The target, LpqV from Mycobacteriaceae: MSPGGVTTTVGAPAESTEDDYFQACRAAKTWMQQQGGDPRSLIEPYLATVQRGGPVGAGDFAKPWAELTPGQQSGVIVAVEAAADDLCG

The starting binder, a nanobody: EVQLVESGGGLVQPGGSLRLSCAASGRTSRIAIMAWYRQAPGKGRELVAGILLGVITRYADSVKGRFTISRDNAKNTLYLQMNSLRPEDTAVYYCAALHRFLGPRISELASSYDYWGQGTLVTVSS

Predicted starting complex, target first:
């Protein structure tokens, strides 16, 4: 849990498909590009939007954060971190 | 750049086990996918197993339940544990790495991989 109350780590192994990771990473990267600045500084703000129950989409495996299993939550976090490192196109 | 060096190949009897290693050096934090491919004589390269972002694994149907891919982040080493080996597993095994995943199922496209090792021969024969 970060100082801002945002979950940035989950104690479960990541669990999802390659397609889910691709879509989640692309969604995070697109959002980060719209914000500008250092993508690594945008990880926590982006995760806050995902975790506060906004519209579901590729960024959260098409489920609300609360409905994801711990493994899926870990997977979203891993995908968002990958987006900040430019690991998806 | 990333350099990949495979080891651990050899001759093994059917039903036996073998563990392959792939030592990665260079800018390994910039690698989204690492994978093992194999190529039997006269055939194209086929995906054996892949590991996405160091955590998500996938396997070819022909090796599920018998092979396990893993990565030791501290050593920057990719492994393939091969159990219950069969003659049809005979091939040169290659380690491959892909900088960015550019689409769903991109790990299955050998042509998409940026870095390749030189290969290690596995022979399964009685």
């Amino acid at each position: 849990m970060s100082p801002g109350g945002v979950t940035t780590t989950v104690g479960a192994p990541a669990e999802s498909t390659e397609d889910d990771y691709f879509q989640a990473c692309r969604a995070a990267k697109t959002w980060m590009q719209q914000q500008g600045g250092d993508p690594r500084s945008l990880i926590e703000p982006y995760l806050a939007t995902v975790q506060r129950g906004g519209p579901v989409g590729a960024g959260d495996f098409a489920k609300p954060w609360a409905e994801l299993t711990p493994g899926q939550q870990s997977g979203v976090i891993v995908a968002v971190e990958a987006a900040a490192d430019d690991l998806c196109g | 750049e990333v350099q990949l060096v495979e080891s651990g190949g050899g001759l093994v009897q059917p039903g036996g086990s073998l563990r392959l290693s792939c030592a990665a050096s260079g800018r390994t934090s910039r690698i989204a996918i690492m994978a093992w491919y194999r190529q039997a004589p006269g055939k194209g390269r086929e995906l054996v197993a892949g590991i996405l972002l160091g955590v998500i694994t996938r396997y070819a149907d022909s090796v599920k339940g018998r092979f396990t891919i893993s990565r030791d982040n501290a050593k920057n080493t990719l492994y393939l544990q091969m159990n219950s080996l069969r003659p049809e597993d005979t091939a040169v095994y290659y380690c491959a790495a892909l900088h960015r995943f550019l689409g769903p199922r991109i790990s299955e496209l050998a042509s998409s991989y940026d870095y390749w090792g030189q290969g290690t021969l596995v022979t399964v024969s009685s």

The site combined a helical surface, bearing target residues E18, Y21, F22 and V78, with loops at A14–T17 and D86–G89. The binder's CDR2 lay against E18 and Y21, while its CDR3 reached F22 and the D86–G89 loop. Numbering is sequential along each chain and follows no antibody scheme.

All structures and changes in binding were computed predictions, and none was confirmed by measurement.

## Design 1: R100K and G103S

For the R100K and G103S variant, predicted binding was worse. Binder R100 had formed a salt bridge with target D86 and rested on L87, close to the like-charged K29; binder G103 had grazed target F22. The variant could not be placed reliably. Lysine kept the charge but lacked arginine's broad hydrogen-bonding group, while serine restricted a flexible glycine position, so either swap could have been responsible.

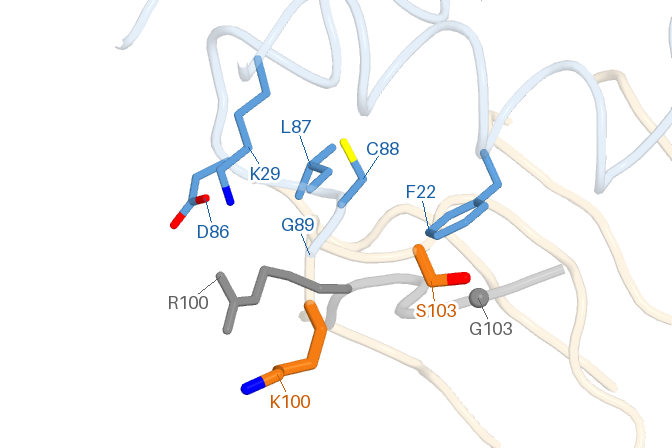
R100K and G103S on the earlier pose near target F22, D86 and L87, with old side chains gray, new ones orange and target residues blue. These views use one predicted model apiece and draw its polar contacts as dashes; the discussion ignores those that don't recur across predictions.

## Design 2: L52F and R100S

Under L52F and R100S, predicted affinity went down. Binder L52 had leaned on target E18, and phenylalanine added bulk there. Serine at 100 was too short and uncharged to keep the salt bridge to target D86. No dependable structure emerged to distinguish these possible costs.

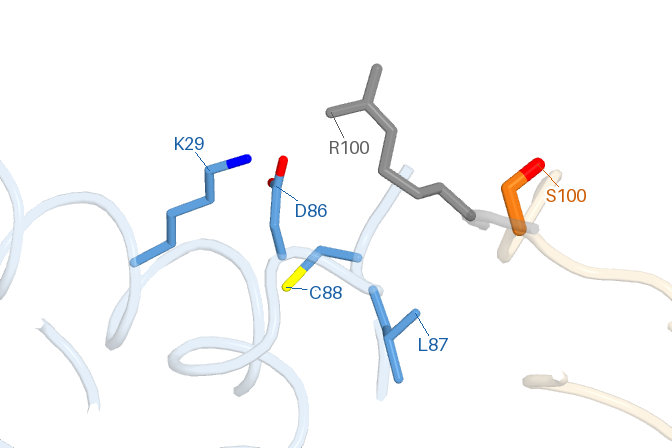
R100S near target K29, D86 and L87.

## Design 3: F101Y and I106P

Binding after F101Y and I106P was predicted to be reduced. Binder F101 had nestled among target F22, C25, L87 and C88, where an added hydroxyl might have been hard to accommodate. The backbone of binder I106 had hydrogen-bonded to target E18, and proline has no amide hydrogen to donate. Both explanations remained inferences, since the variant's placement was uncertain.

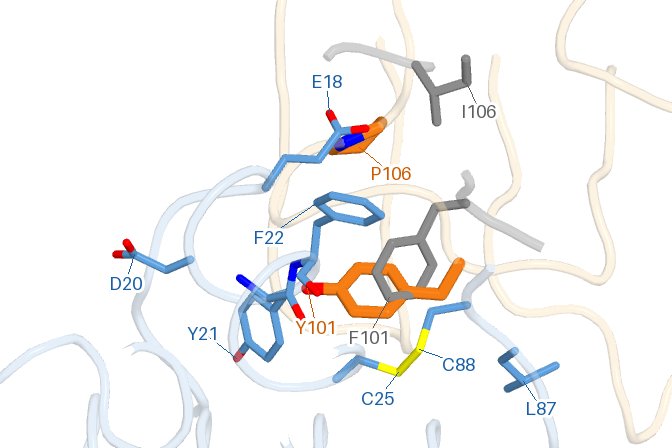
F101Y and I106P on the earlier pose, near target E18, F22, C25 and L87.

## Design 4: L102G and I106T

L102G with I106T had essentially no effect on predicted binding. Binder G102 skimmed target F22 and G89 as leucine had, T106 kept the backbone hydrogen bond to target E18, and binder L53 gained contact with target L87. Neither original side chain seemed essential here. The starting design remained the running best.

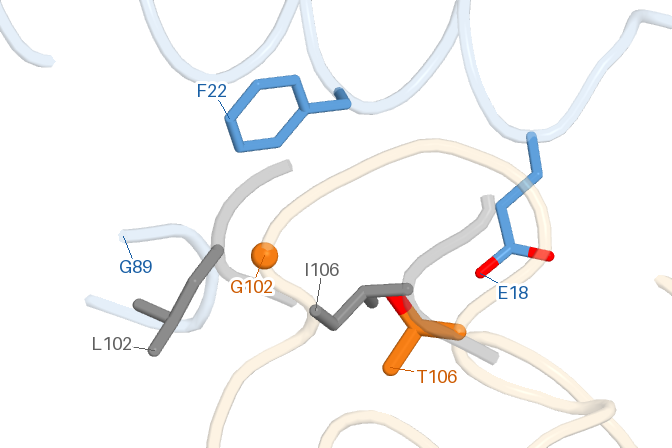
L102G and I106T near target E18, F22 and G89.

## Design 5: L53Q and F101M

With L53Q and F101M in place, the binder was predicted to outbind the running best. Binder Q53 kept leucine's contacts with target Y21 and V78 but lost A82. Binder M101 retained target F22 and the backbone hydrogen bonds to L87 and G89, while its packing shifted from C25, L87 and C88 to E18 and Y21. Binder A32 also came to rest on target L87.

Flexible methionine may have followed the helical surface better than a rigid ring, although neither swap was tested alone. Both were carried forward.

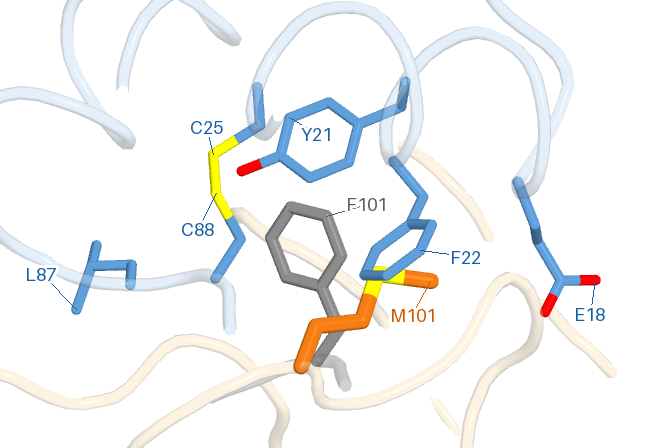
F101M among target E18, Y21, F22, C25 and L87.

## Design 6: A32V and I106R

Following A32V and I106R, the binder was expected to bind far more weakly. Binder A32 had touched target L87, and I106 had both packed against and hydrogen-bonded to target E18. Valine may have crowded the first contact. Arginine offered a charge complementary to E18, but there was no trustworthy pose to show such a pairing.

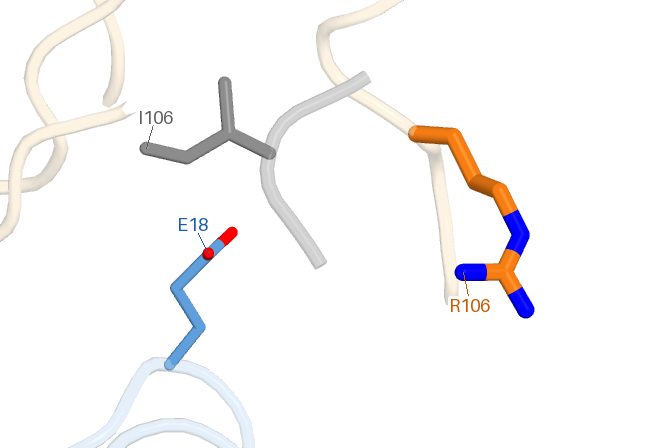
I106R on the earlier pose, beside target E18.

## Design 7: R30K and R100Y

For the R30K and R100Y variant, modelled binding was far worse. Binder R30 had hydrogen-bonded to the backbone of target D85, and R100 had paired with target D86. Lysine shortened one side chain and tyrosine removed the other's charge, plausibly loosening the hold on this acidic stretch. The new contacts could not be established.

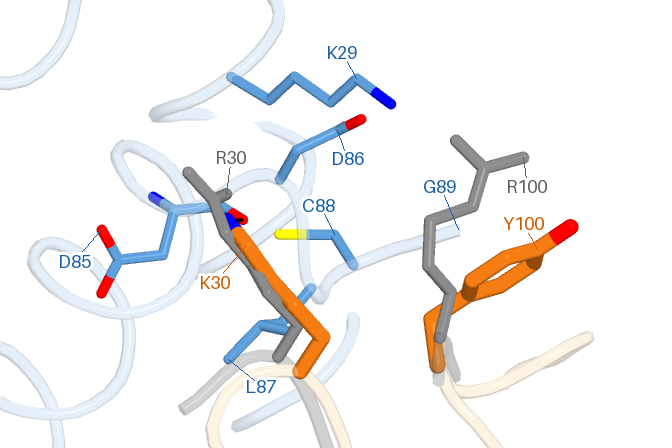
R30K and R100Y near target K29, D85, D86 and L87.

## Design 8: V55Y and A110P

Under V55Y and A110P, computed affinity went down sharply. Binder V55 had touched target A14, whereas binder A110 had no consistent partner on the target. Tyrosine added bulk at the interface, and proline could have distorted CDR3 from outside it. With no reliable pose, the contacts left the loss unexplained.

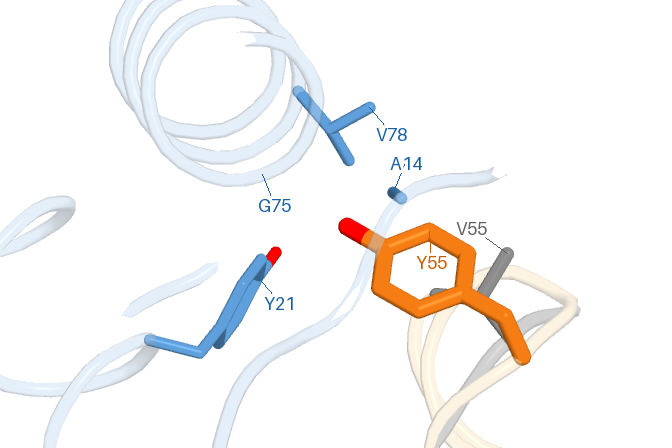
V55Y on the earlier pose, near target A14, Y21, G75 and V78.

## Design 9: M101F and I106P

Predicted binding after M101F and I106P was greatly reduced. Restoring phenylalanine removed the methionine that had lain across target E18, Y21 and F22, while proline again threatened the backbone bond to E18. The complex was too uncertain to apportion the loss.

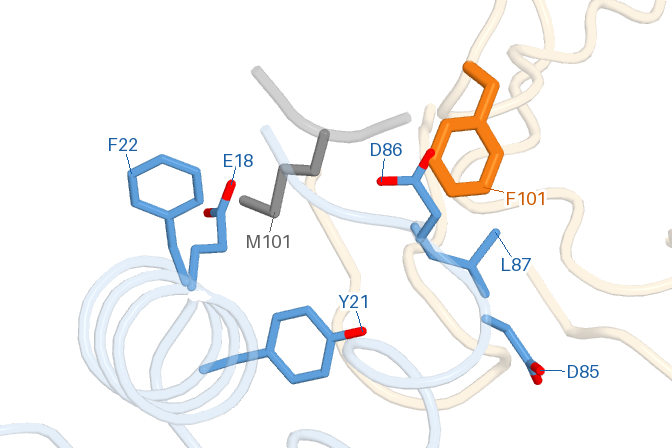
M101F on the earlier pose, among target E18, Y21, F22 and L87.

## Design 10: I56E and R58L

I56E with R58L greatly weakened predicted binding. Binder I56 had covered target S16, E18 and Y21, and binder R58 had formed a salt bridge with E18. The swaps removed that carboxylate's positive partner and introduced a negative charge nearby. Repulsion was a plausible cause, though no credible pose was available to show it.

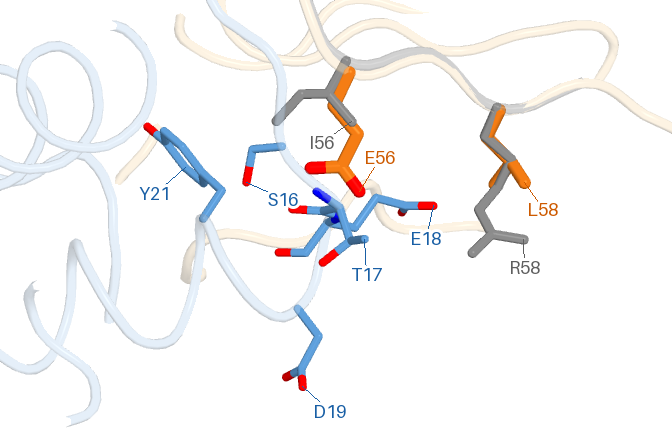
I56E and R58L on the earlier pose, near target S16, E18 and Y21.

## Design 11: L102F and I106L

With L102F and I106L in place, the binder was predicted to fall far short of the running best. Binder L102 had only brushed target F22 and G89, while I106 had sat against target E18. The new arrangement was unresolved. Isoleucine and the previously tolerated threonine both branch at the beta carbon, unlike leucine, so that shape may have supported the loop. The larger ring at 102 could equally have interfered.

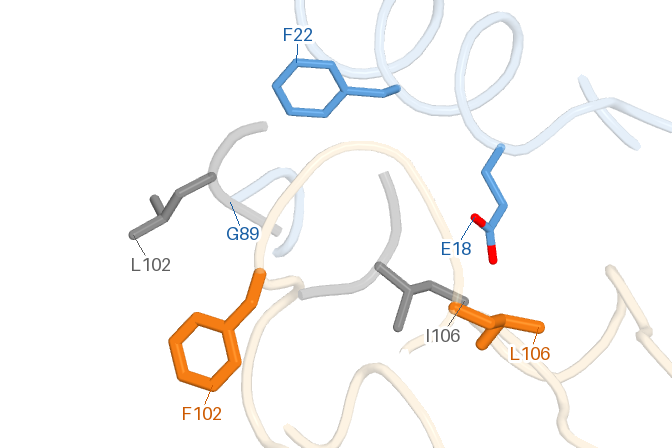
L102F and I106L near target E18, F22 and G89.

## Design 12: R100N and R105Y

Following R100N and R105Y, the binder was computed to bind much more weakly. Binder R100 had paired with target D86, and R105 had made glancing contact with target E18. Removing two positive charges facing an acidic surface probably carried a cost, although the variant yielded no clear binding geometry.

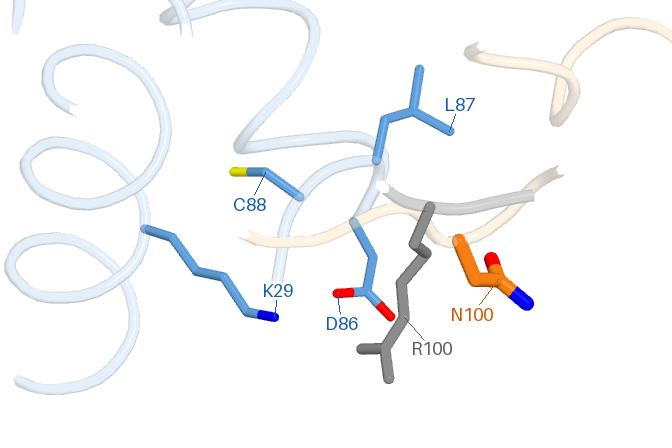
R100N on the earlier pose, near target K29, D86 and L87.

## Design 13: Q53L and G103S

For the Q53L and G103S variant, the interface was predicted to bind worse. Binder L53 kept target Y21 but lost the V78 contact that glutamine had made, while S103 grazed target F22 as glycine had. Leucine had reached V78 in the starting design, so its fit apparently depended on context. Lost packing or lost backbone freedom could each have contributed.

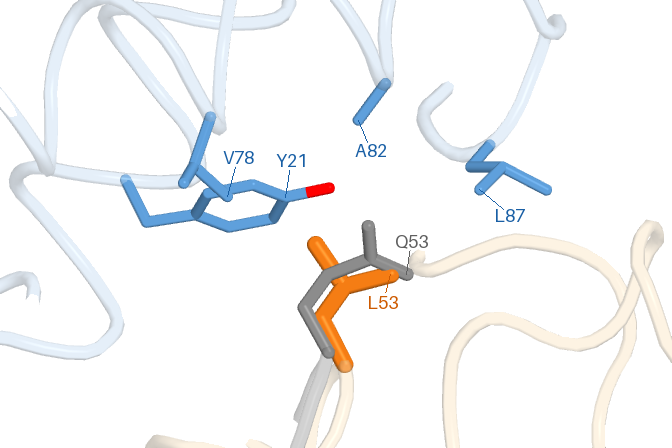
Q53L near target Y21, V78, A82 and L87.

## Design 14: S29A and P104I

Under S29A and P104I, expected affinity fell steeply. Binder S29 had scarcely met target L87, but P104 had fitted against target D19 and F22 and shared a backbone hydrogen bond with D19. Proline's ring may have held CDR3 in a suitable shape, an inference that the poorly defined complex could not test.

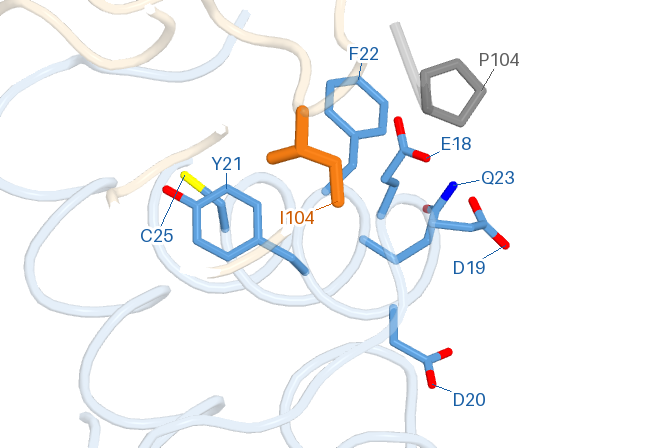
P104I on the earlier pose, near target E18, D19 and F22.

## Design 15: V55Y and L102E

Binding after V55Y and L102E was predicted to be greatly improved. Where binder V55 had reached only target A14, Y55 spread across A14, E15, S16 and V78. Binder E102 stayed at the margin of target F22 and G89, and binder A32 lost its contact with target L87.

The broad aromatic ring, spanning loop and helix, offered a likely explanation, though glutamate may also have helped by replacing a peripheral hydrophobic group. The result cast suspicion on A110P in design 8, which had also contained V55Y. Both V55Y and L102E joined the running best.

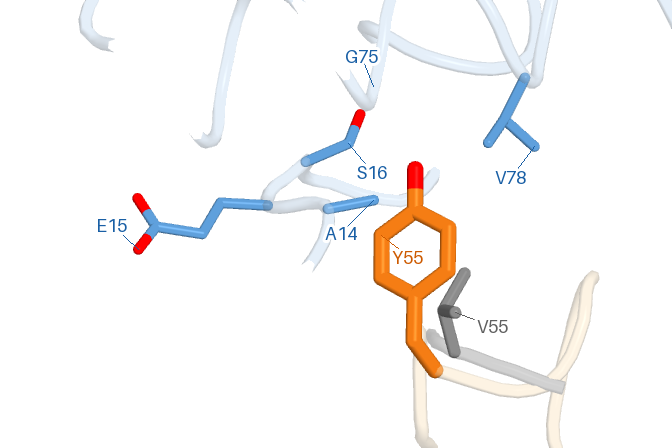
V55Y near target A14, E15, S16 and V78.

## Design 16: E102G and I106P

E102G with I106P severely weakened modelled binding. Binder E102 had hardly touched the target, whereas I106 had supplied packing and a backbone hydrogen bond to target E18. The variant had no dependable placement. Because glycine at 102 had been tolerated in design 4, proline was the likelier cause, though losing glutamate could also have mattered.

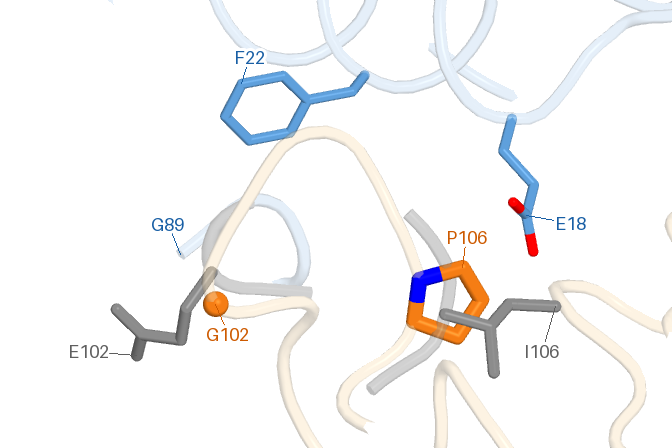
E102G and I106P near target E18, F22 and G89.

## What the predictions favored

Design 15 was the overall best: EVQLVESGGGLVQPGGSLRLSCAASGRTSRIAIMAWYRQAPGKGRELVAGILQGYITRYADSVKGRFTISRDNAKNTLYLQMNSLRPEDTAVYYCAALHRMEGPRISELASSYDYWGQGTLVTVSS

It carried L53Q, V55Y, F101M and L102E and was predicted to bind far better than the start, with moderate confidence in its modelled interface.

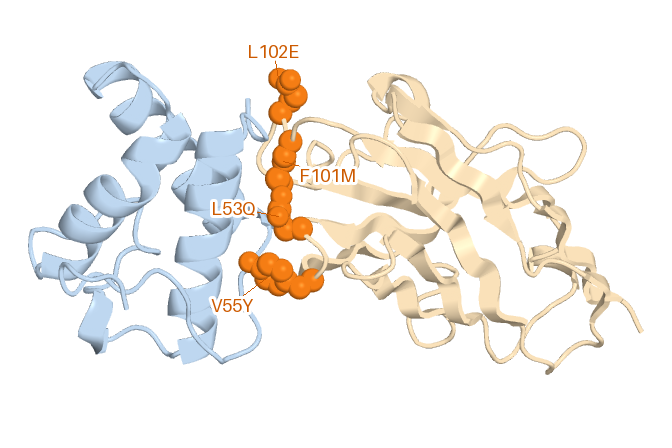
The final complex, with the target pale blue, the binder pale orange and the side chains from L53Q, V55Y, F101M and L102E as orange spheres.

The predictions favored a binder that covered the target's Y21, F22 and V78 surface and paired with the acids on either side. In CDR2, that meant a broad aromatic side chain at 55, glutamine at 53, aliphatic packing at 52 and 56, and arginine at 58 for target E18. In CDR3, it meant arginine at 100 for target D86, flexible methionine at 101 with its backbone bonded to target L87 and G89, glycine and proline at 103 and 104, and a beta-branched residue at 106 with its backbone available to target E18. Binder position 102 was peripheral and accommodated glutamate or glycine.

The predictions disfavored designs that replaced binder R100, even with lysine, put an acid at 56 while removing R58, replaced G103 or P104, or introduced proline at 106 or 110. Since every design combined two swaps, each preference for a single position remained an inference.